# A minibinder on the helical face of ribonuclease VapC

The binder covered a largely helical surface of bacterial ribonuclease VapC, where a hydrophobic patch lay between a loop with exposed backbone and a glutamine-rich helix. All structures and outcomes were computed rather than measured, so each verdict on binding is a prediction from a modelled interface.

Target sequence: MKYMLDTNILIYLLKHRPPSVAQRINALPIEDQLCMSFITYAELLKGAERSTRKNAVQQQLNQLTQQVPVLYPIDARICQHYAEQFTRLKLAGTPIGANDLWIACHALAENATLVTHNIREFERVQELSVITWVE

Starting binder: MTDAEELNMTRIVFIKRYSRHLRKLIESGDFSDENVELMIKLIIKITKLTIEVLESIKRELEQ

Folding the sequences together gives this model.
Amino acid sequence: MKYMLDTNILIYLLKHRPPSVAQRINALPIEDQLCMSFITYAELLKGAERSTRKNAVQQQLNQLTQQVPVLYPIDARICQHYAEQFTRLKLAGTPIGANDLWIACHALAENATLVTHNIREFERVQELSVITWVE
Amino acid sequence: MTDAEELNMTRIVFIKRYSRHLRKLIESGDFSDENVELMIKLIIKITKLTIEVLESIKRELEQ
């Protein structure tokens, strides 16, 4: 199974609070894969730019991406998902945040399960498999 | 926790994951070329992370 970790889940891992994220990673079957969207990586880099500890945060991110690969789109499937989901959510009057929608559509394009603490926002995205590792 | 401690704790998370996989492969008793290749990959990952942890500790002791 492929798990796409969102920005907050990765921050929880790096801060080791709550410990449940690390525990789930340690318990995953050998065949399961971890990844993050390039949008999530951009959000993490933005956080590093704003940090008074920029070099330390960059070091953490460099190590993290060695173990949790950053995925970049290789075709238009993410764009197709975005157009469909954005239109549906707008017509339903239930929009979600722009970066969150791109991350959700990237997970759809990768056939990945999205791991997030914000289940209620991502549940609005049709056909997306969503779980949390925070309990 | 210090920055160095946080970074090392993250390294240890993945050392634990890769070590569990290696142990399961060894315990399976299946030493096919495919499984041996995977064992080597896991050992390399564990070794690199362990060296990084040790180098981090060495730098902290030198300060």
């Amino acid at each position: 199974m492929k798990y796409m970790l969102d920005t907050n889940i990765l921050i929880y891992l790096l801060k080791h609070r709550p410990p449940s994220v690390a525990q789930r990673i340690n318990a995953l079957p050998i065949e399961d894969q971890l990844c993050m969207s390039f949008i999530t990586y951009a959000e993490l880099l933005k956080g590093a730019e704003r940090s008074t500890r920029k070099n330390a945060v960059q070091q953490q991110l460099n190590q993290l991406t060695q173990q949790v690969p950053v995925l970049y789109p290789i075709d238009a499937r993410i764009c197709q998902h975005y157009a469909e989901q954005f239109t549906r959510l707008k017509l339903a009057g239930t929009p979600i945040g722009a970066n969150d929608l791109w991350i959700a559509c990237h997970a759809l394009a990768e056939n990945a399960t999205l791991v997030t603490h914000n289940i209620r926002e991502f549940e609005r995205v049709q056909e997306l498999s969503v779980i949390t590792w925070v309990e | 926790m210090t920055d160095a401690e946080e970074l090392n704790m993250t390294r240890i998370v993945f050392i634990k994951r890769y070590s569990r996989h290696l142990r399961k492969l060894i315990e399976s008793g299946d030493f096919s070329d495919e499984n041996v290749e995977l064992m080597i990959k896991l050992i390399i990952k564990i070794t690199k992370l362990t060296i990084e942890v040790l180098e981090s500790i060495k730098r902290e002791l030198e300060q």

The 63-residue binder made most of its contacts through its first helix. Its Val13 and Phe14 covered the patch formed by target Leu13, Ala22, Ile25, Leu34 and Val68, while its Arg17 and Arg20 hydrogen-bonded to the backbone in and around the target's Leu28–Asp32 loop.

## The flanks and the central patch

In trial 1, M9K+L49I made the modelled interface deteriorate. Binder Lys9 rested against target His16 as methionine had, but Ile49, on the second helix, only grazed target Gln67, where leucine had packed. Binder Arg17 also lost its hydrogen bond to the backbone of target Leu28.

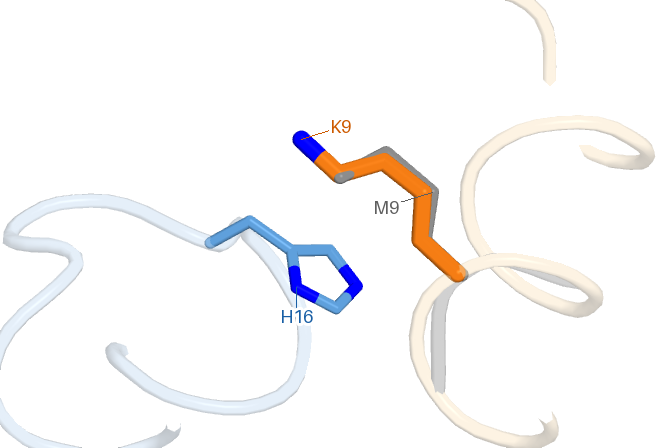
M9K beside target His16, with the old side chain in gray, the new one in orange and target residues in blue. Throughout, dashed lines are the polar contacts of just the one model drawn; a bond that most other predictions lack is treated as absent in the text.

Trial 2, L7M+M9K+K24E, was superior by the score and became the best design so far. Binder Met7 kept leucine's packing against target Gln59, Gln60 and Gln63 and added a backbone hydrogen bond with Gln63. Binder Lys9 stayed on target His16, and position 24 made no lasting contact before or after. Flexible methionine may have suited the glutamines, though no mutation was tested alone.

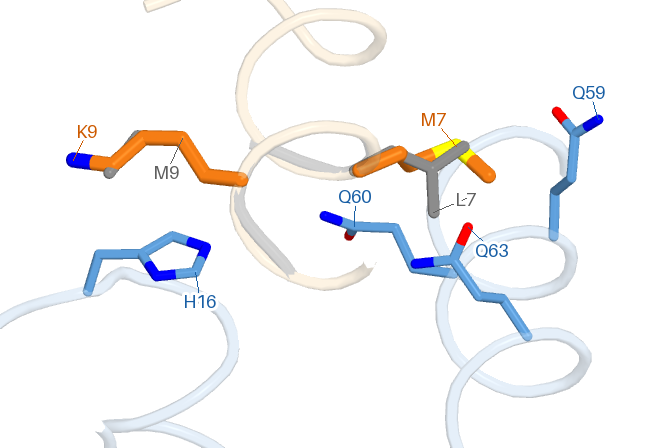
L7M and M9K with target His16, Gln59, Gln60 and Gln63.

Trial 3, F14Y+R17S+K48R, gave a far poorer predicted binder. Binder Phe14 had touched target Leu13, Ile25, Leu34, Gln67 and Val68; tyrosine kept only Gln67, perhaps because its hydroxyl was costly to bury. Binder Ser17 replaced arginine's bonds to the target's Ile25 and Asp32 backbone with a backbone bond to Asn26. Binder Arg48 made no stable contact.

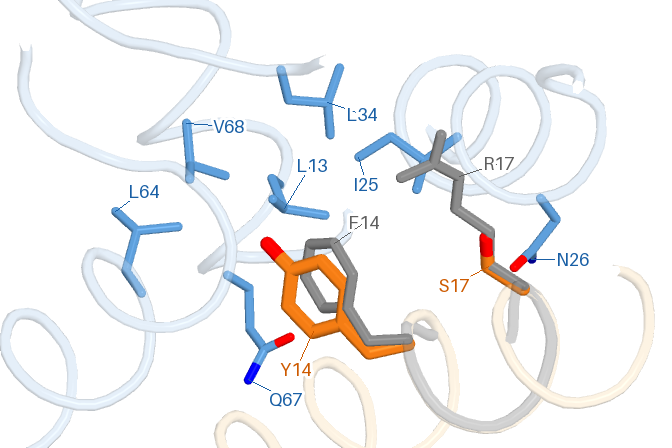
F14Y and R17S among target Leu13, Ile25, Asn26, Leu34, Gln67 and Val68.

## The binder's amino terminus and the target loop

D3Y+R11K+R20H, in trial 4, was computed to be unfavorable. Binder Tyr3 traded aspartate's salt bridge with target Arg53 for packing across Arg53, Ala56, Val57 and Gln60, and binder Lys11 preserved the contacts with target Gln63. Binder His20 lost arginine's hydrogen bonds to the backbone of target Asn26, Ala27 and Leu28, a plausible cost of its shorter reach.

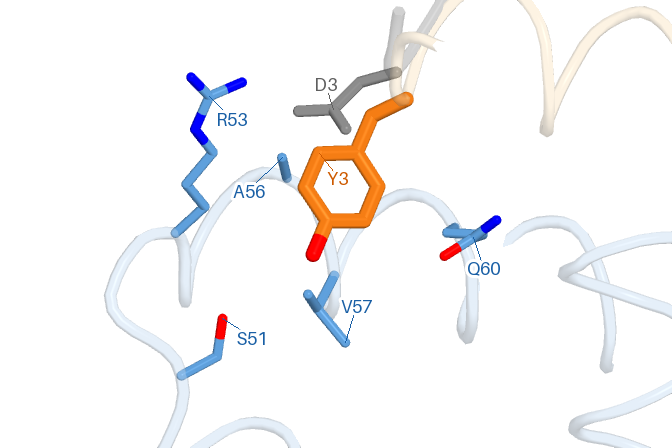
D3Y with target Arg53, Ala56, Val57 and Gln60.

With R17F+L38F+L49I in trial 5, the modelled interface deteriorated. Binder Phe17 leaned on target Leu28, but its ring could not donate arginine's hydrogen bonds. Binder Phe38 met target Ile30 as leucine had, and binder Ile49 again loosened the contact with target Gln67.

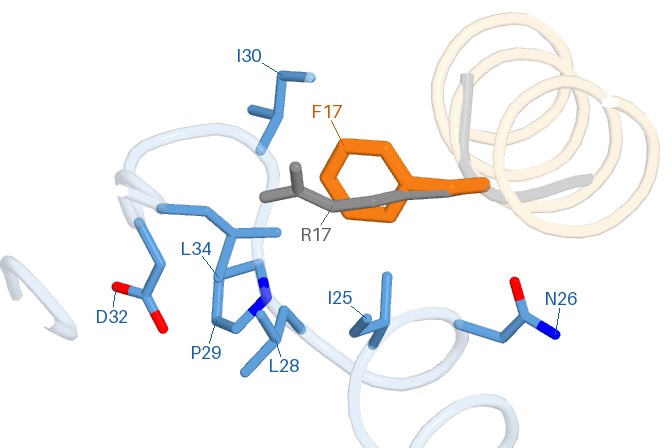
R17F beside target Ile25, Leu28, Pro29 and Asp32.

Trial 6, D3E+K16G, was inferior by the score. Binder Glu3 retained the salt bridge with target Arg53 but left Ala56, while binder Gly16 gave up lysine's light touch on target Asn26. Glycine may also have destabilized the main contact helix.

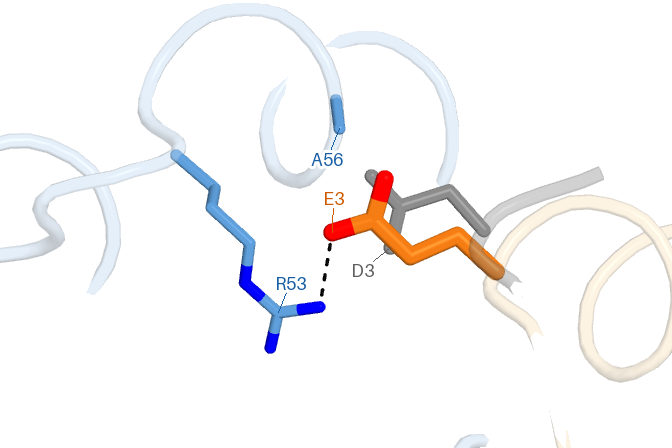
D3E with target Arg53 and Ala56.

Trial 7 introduced D3N+Y18Q+K48R and yielded a poorer predicted binder. Binder Asn3 exchanged the salt bridge for hydrogen bonds to target Gln59 and Gln60. Binder Gln18 still bonded to target Gln67, and binder Arg48 lost lysine's faint contact with target Gln66. The missing charge at position 3 or the missing ring at 18 may have mattered.

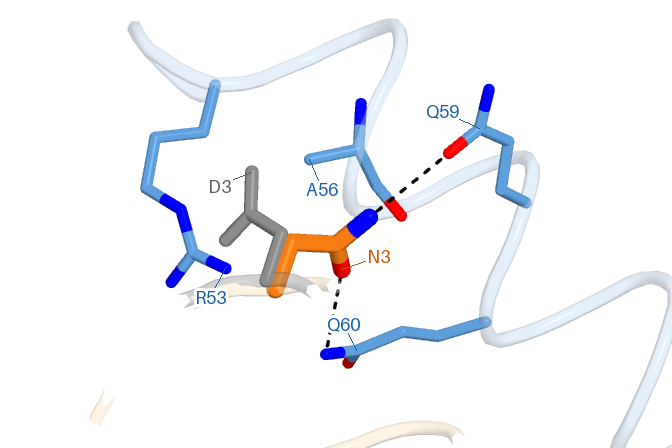
D3N with target Arg53, Ala56, Gln59 and Gln60.

## The hydrophobic patch and its rim

In trial 8, F14D+K16L was computed to be strongly unfavorable. The binder could not be placed reliably, leaving its new contacts unknown. Leu16 replaced a marginal contact residue, whereas Asp14 put a charge where the binder's ring had covered the hydrophobic patch, which seemed the likelier cause.

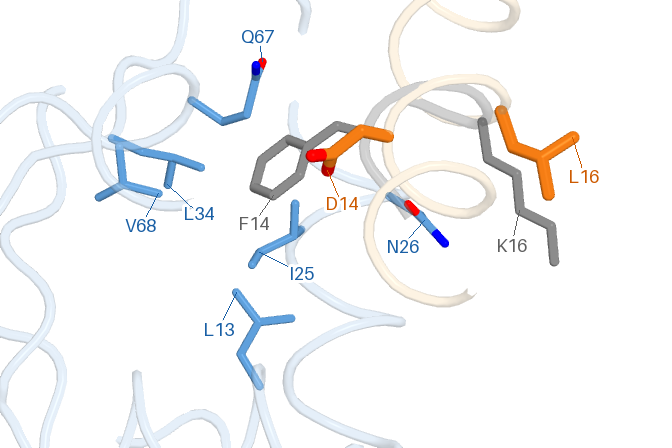
F14D and K16L laid onto the earlier design's pose, with target Leu13, Ile25, Asn26, Leu34 and Val68.

Trial 9, E6Y+L38Y, left the modelled interface about level and was not kept. Binder Glu6 had formed a salt bridge with target Lys15 and hydrogen bonds with His16 and Gln60; tyrosine simply lay against Lys15. Binder Tyr38 maintained the contact with target Ile30. New packing may have offset the lost polar bonds.

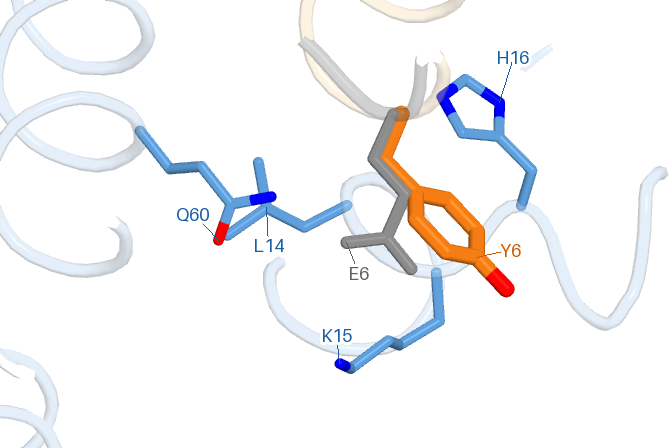
E6Y near target Leu14, Lys15, His16 and Gln60.

After V13F+L25Y in trial 10, the modelled interface deteriorated sharply. Binder Phe13 kept valine's partners and added target Asn26, and binder Tyr25 remained on target Ile30. However, binder Phe14 lost target Ile25 and Leu34, suggesting that its bulkier neighbour had pried it from the patch.

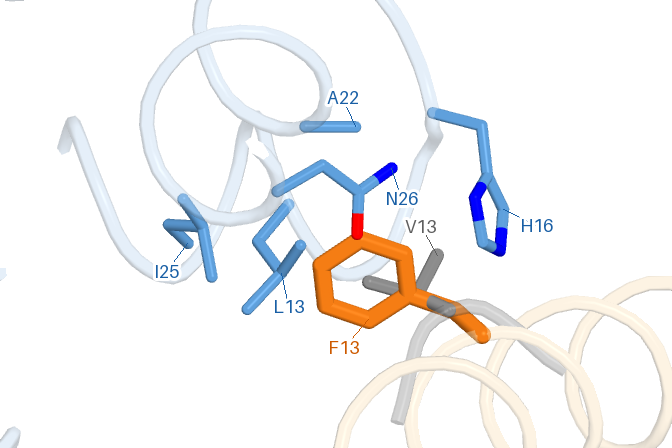
V13F with target Leu13, Ala22, Ile25 and Asn26.

## The two ends of the contact helix

Trial 11, M7K+H21N, was roughly equal by the score and was not carried forward. Binder Lys7 hydrogen-bonded to target Gln59 and stayed against Gln60, but lost methionine's contacts with Gln63. Binder Asn21 kept histidine's bond to the target's Leu28 backbone and its packing with Ile30, while dropping the bond to the Ile30 backbone.

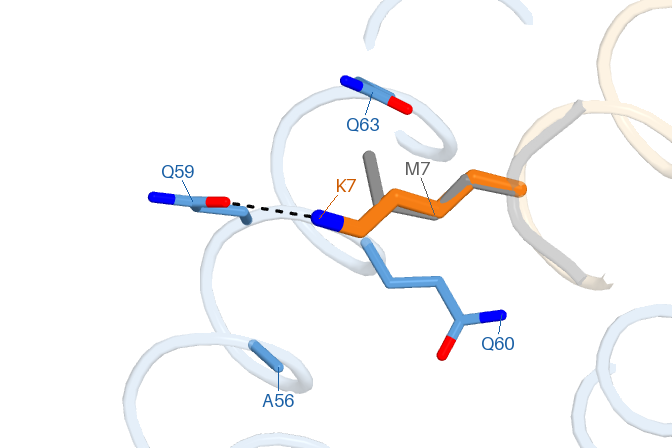
M7K with target Ala56, Gln59, Gln60 and Gln63.

Trial 12, D3F+H21N+L42K, improved the modelled interface and became the best design so far. Binder Phe3 gave up the salt bridge to spread over target Arg53, Ala56, Val57 and Gln60. Binder Asn21 behaved as in trial 11, and Lys42 sat closer against target Ile30 than leucine had. The nonpolar surface near position 3 plausibly suited a ring; tyrosine had packed similarly in trial 4, where the accompanying mutations may have masked a benefit.

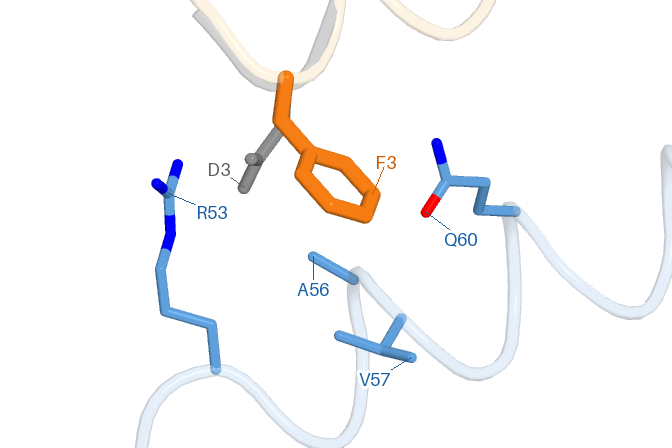
D3F with target Arg53, Ala56, Val57 and Gln60.

## The polar contacts and the second helix

M1A+R17K+N21I made trial 13 a far poorer predicted binder, with no dependable placement. Binder Met1 had only brushed the target, but Arg17 had bonded to the backbone of target Pro29 and Asp32, and binder Asn21 to that of target Leu28. Lysine lacks arginine's broad array of donors and isoleucine's side chain has none, so the hold on the loop probably suffered.

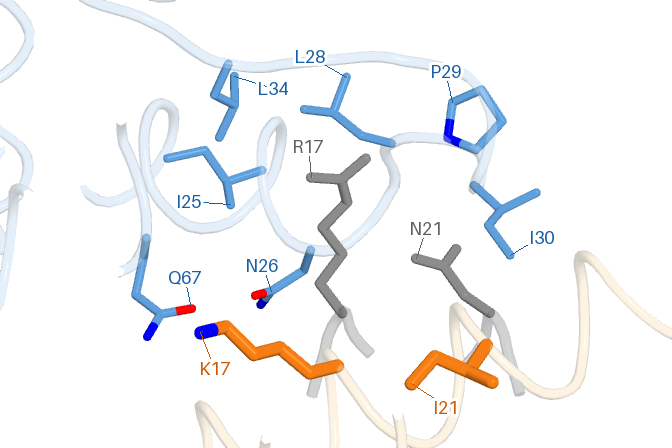
R17K and N21I laid onto the earlier design's pose, with target Ile25, Asn26, Leu28, Pro29 and Ile30.

Trial 14, M1I+T10K+R20Q, was greatly inferior by the score, and its position on the target was uncertain. Binder Thr10 had hydrogen-bonded to target His16, where a long lysine may not have fitted. Binder Gln20 also replaced the arginine that had bonded to the target backbone from Asn26 to Leu28. Neither change could be blamed alone.

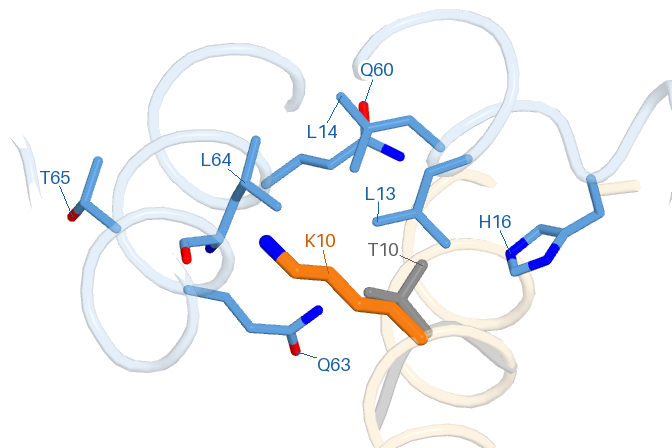
T10K laid onto the earlier design's pose, with target Leu13, Leu14, His16, Gln60 and Leu64.

Trial 15, K42L+T50I, produced a better predicted binder, which became the best design so far. The binder's restored Leu42 only skimmed target Ile30, which gained packing from binder Leu38 and lost it from binder Leu25. Neither threonine nor isoleucine at binder position 50 steadily touched the target, so the contacts did not explain the gain.

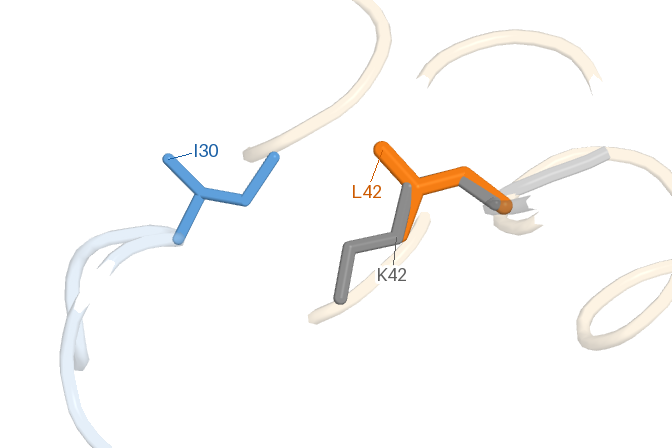
K42L beside target Ile30.

In trial 16, E6H+F14K+R17K was computed to be highly unfavorable, and no trustworthy arrangement emerged. The binder lost the acid that had paired with target Lys15, the ring that had covered the patch and the arginine that had held the loop. The last two losses echoed earlier setbacks at those positions.

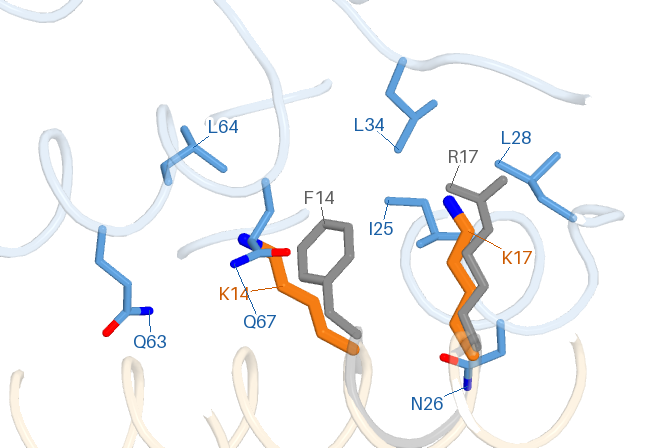
R17K and F14K laid onto the earlier design's pose, with target Ile25, Asn26, Leu28, Leu34 and Gln67.

Trial 17, E6D+Y18K+L25I, made the modelled interface deteriorate greatly. The binder's shorter Asp6 kept the backbone bond with target His16 but lost the salt bridge to Lys15. Binder Lys18 still bonded to target Gln67, and binder Ile25 stayed marginal at target Ile30. Trial 9 had tolerated losing that bridge, so its loss alone seemed an incomplete explanation.

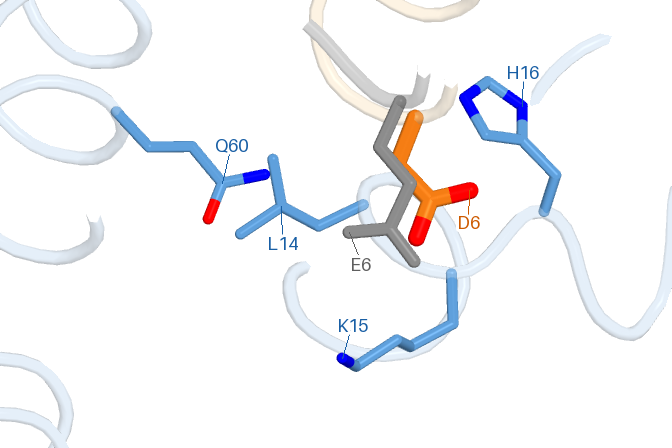
E6D near target Leu14, Lys15, His16 and Gln60.

## The whole interface

The best design overall came from trial 15 and carried D3F+L7M+M9K+H21N+K24E+T50I. It was a far better predicted binder than the start, and its interface was modelled with confidence.

Final binder: MTFAEEMNKTRIVFIKRYSRNLRELIESGDFSDENVELMIKLIIKITKLIIEVLESIKRELEQ

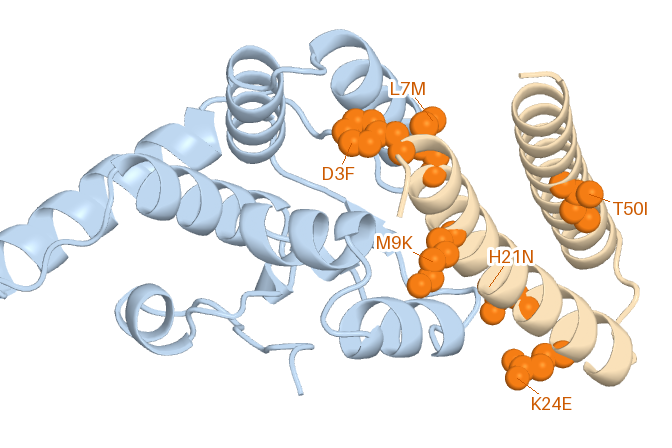
The final complex, with the target in pale blue, the binder in pale orange and side chains that differ from the start as orange spheres.

The predictions favored a binder with compact Val13 and nonpolar, aromatic Phe14 on the hydrophobic patch, small polar Thr10 at target His16, and long arginine donors at binder positions 17 and 20 for the target's exposed backbone. Around this core, they favored a combination of a ring at position 3, methionine at 7, tyrosine at 18, a hydrogen-bonding side chain at 21 and leucine at 49. Binder positions 6, 7 and 21 tolerated some substitutions.

Because mutations came in groups, these individual preferences remained inferences. The predictions argued most strongly against charge or a hydroxyl at binder position 14, bulk at 13, lysine at 10 and replacing Arg17. They also disfavored shortening Arg20 or placing glycine in the contact helix.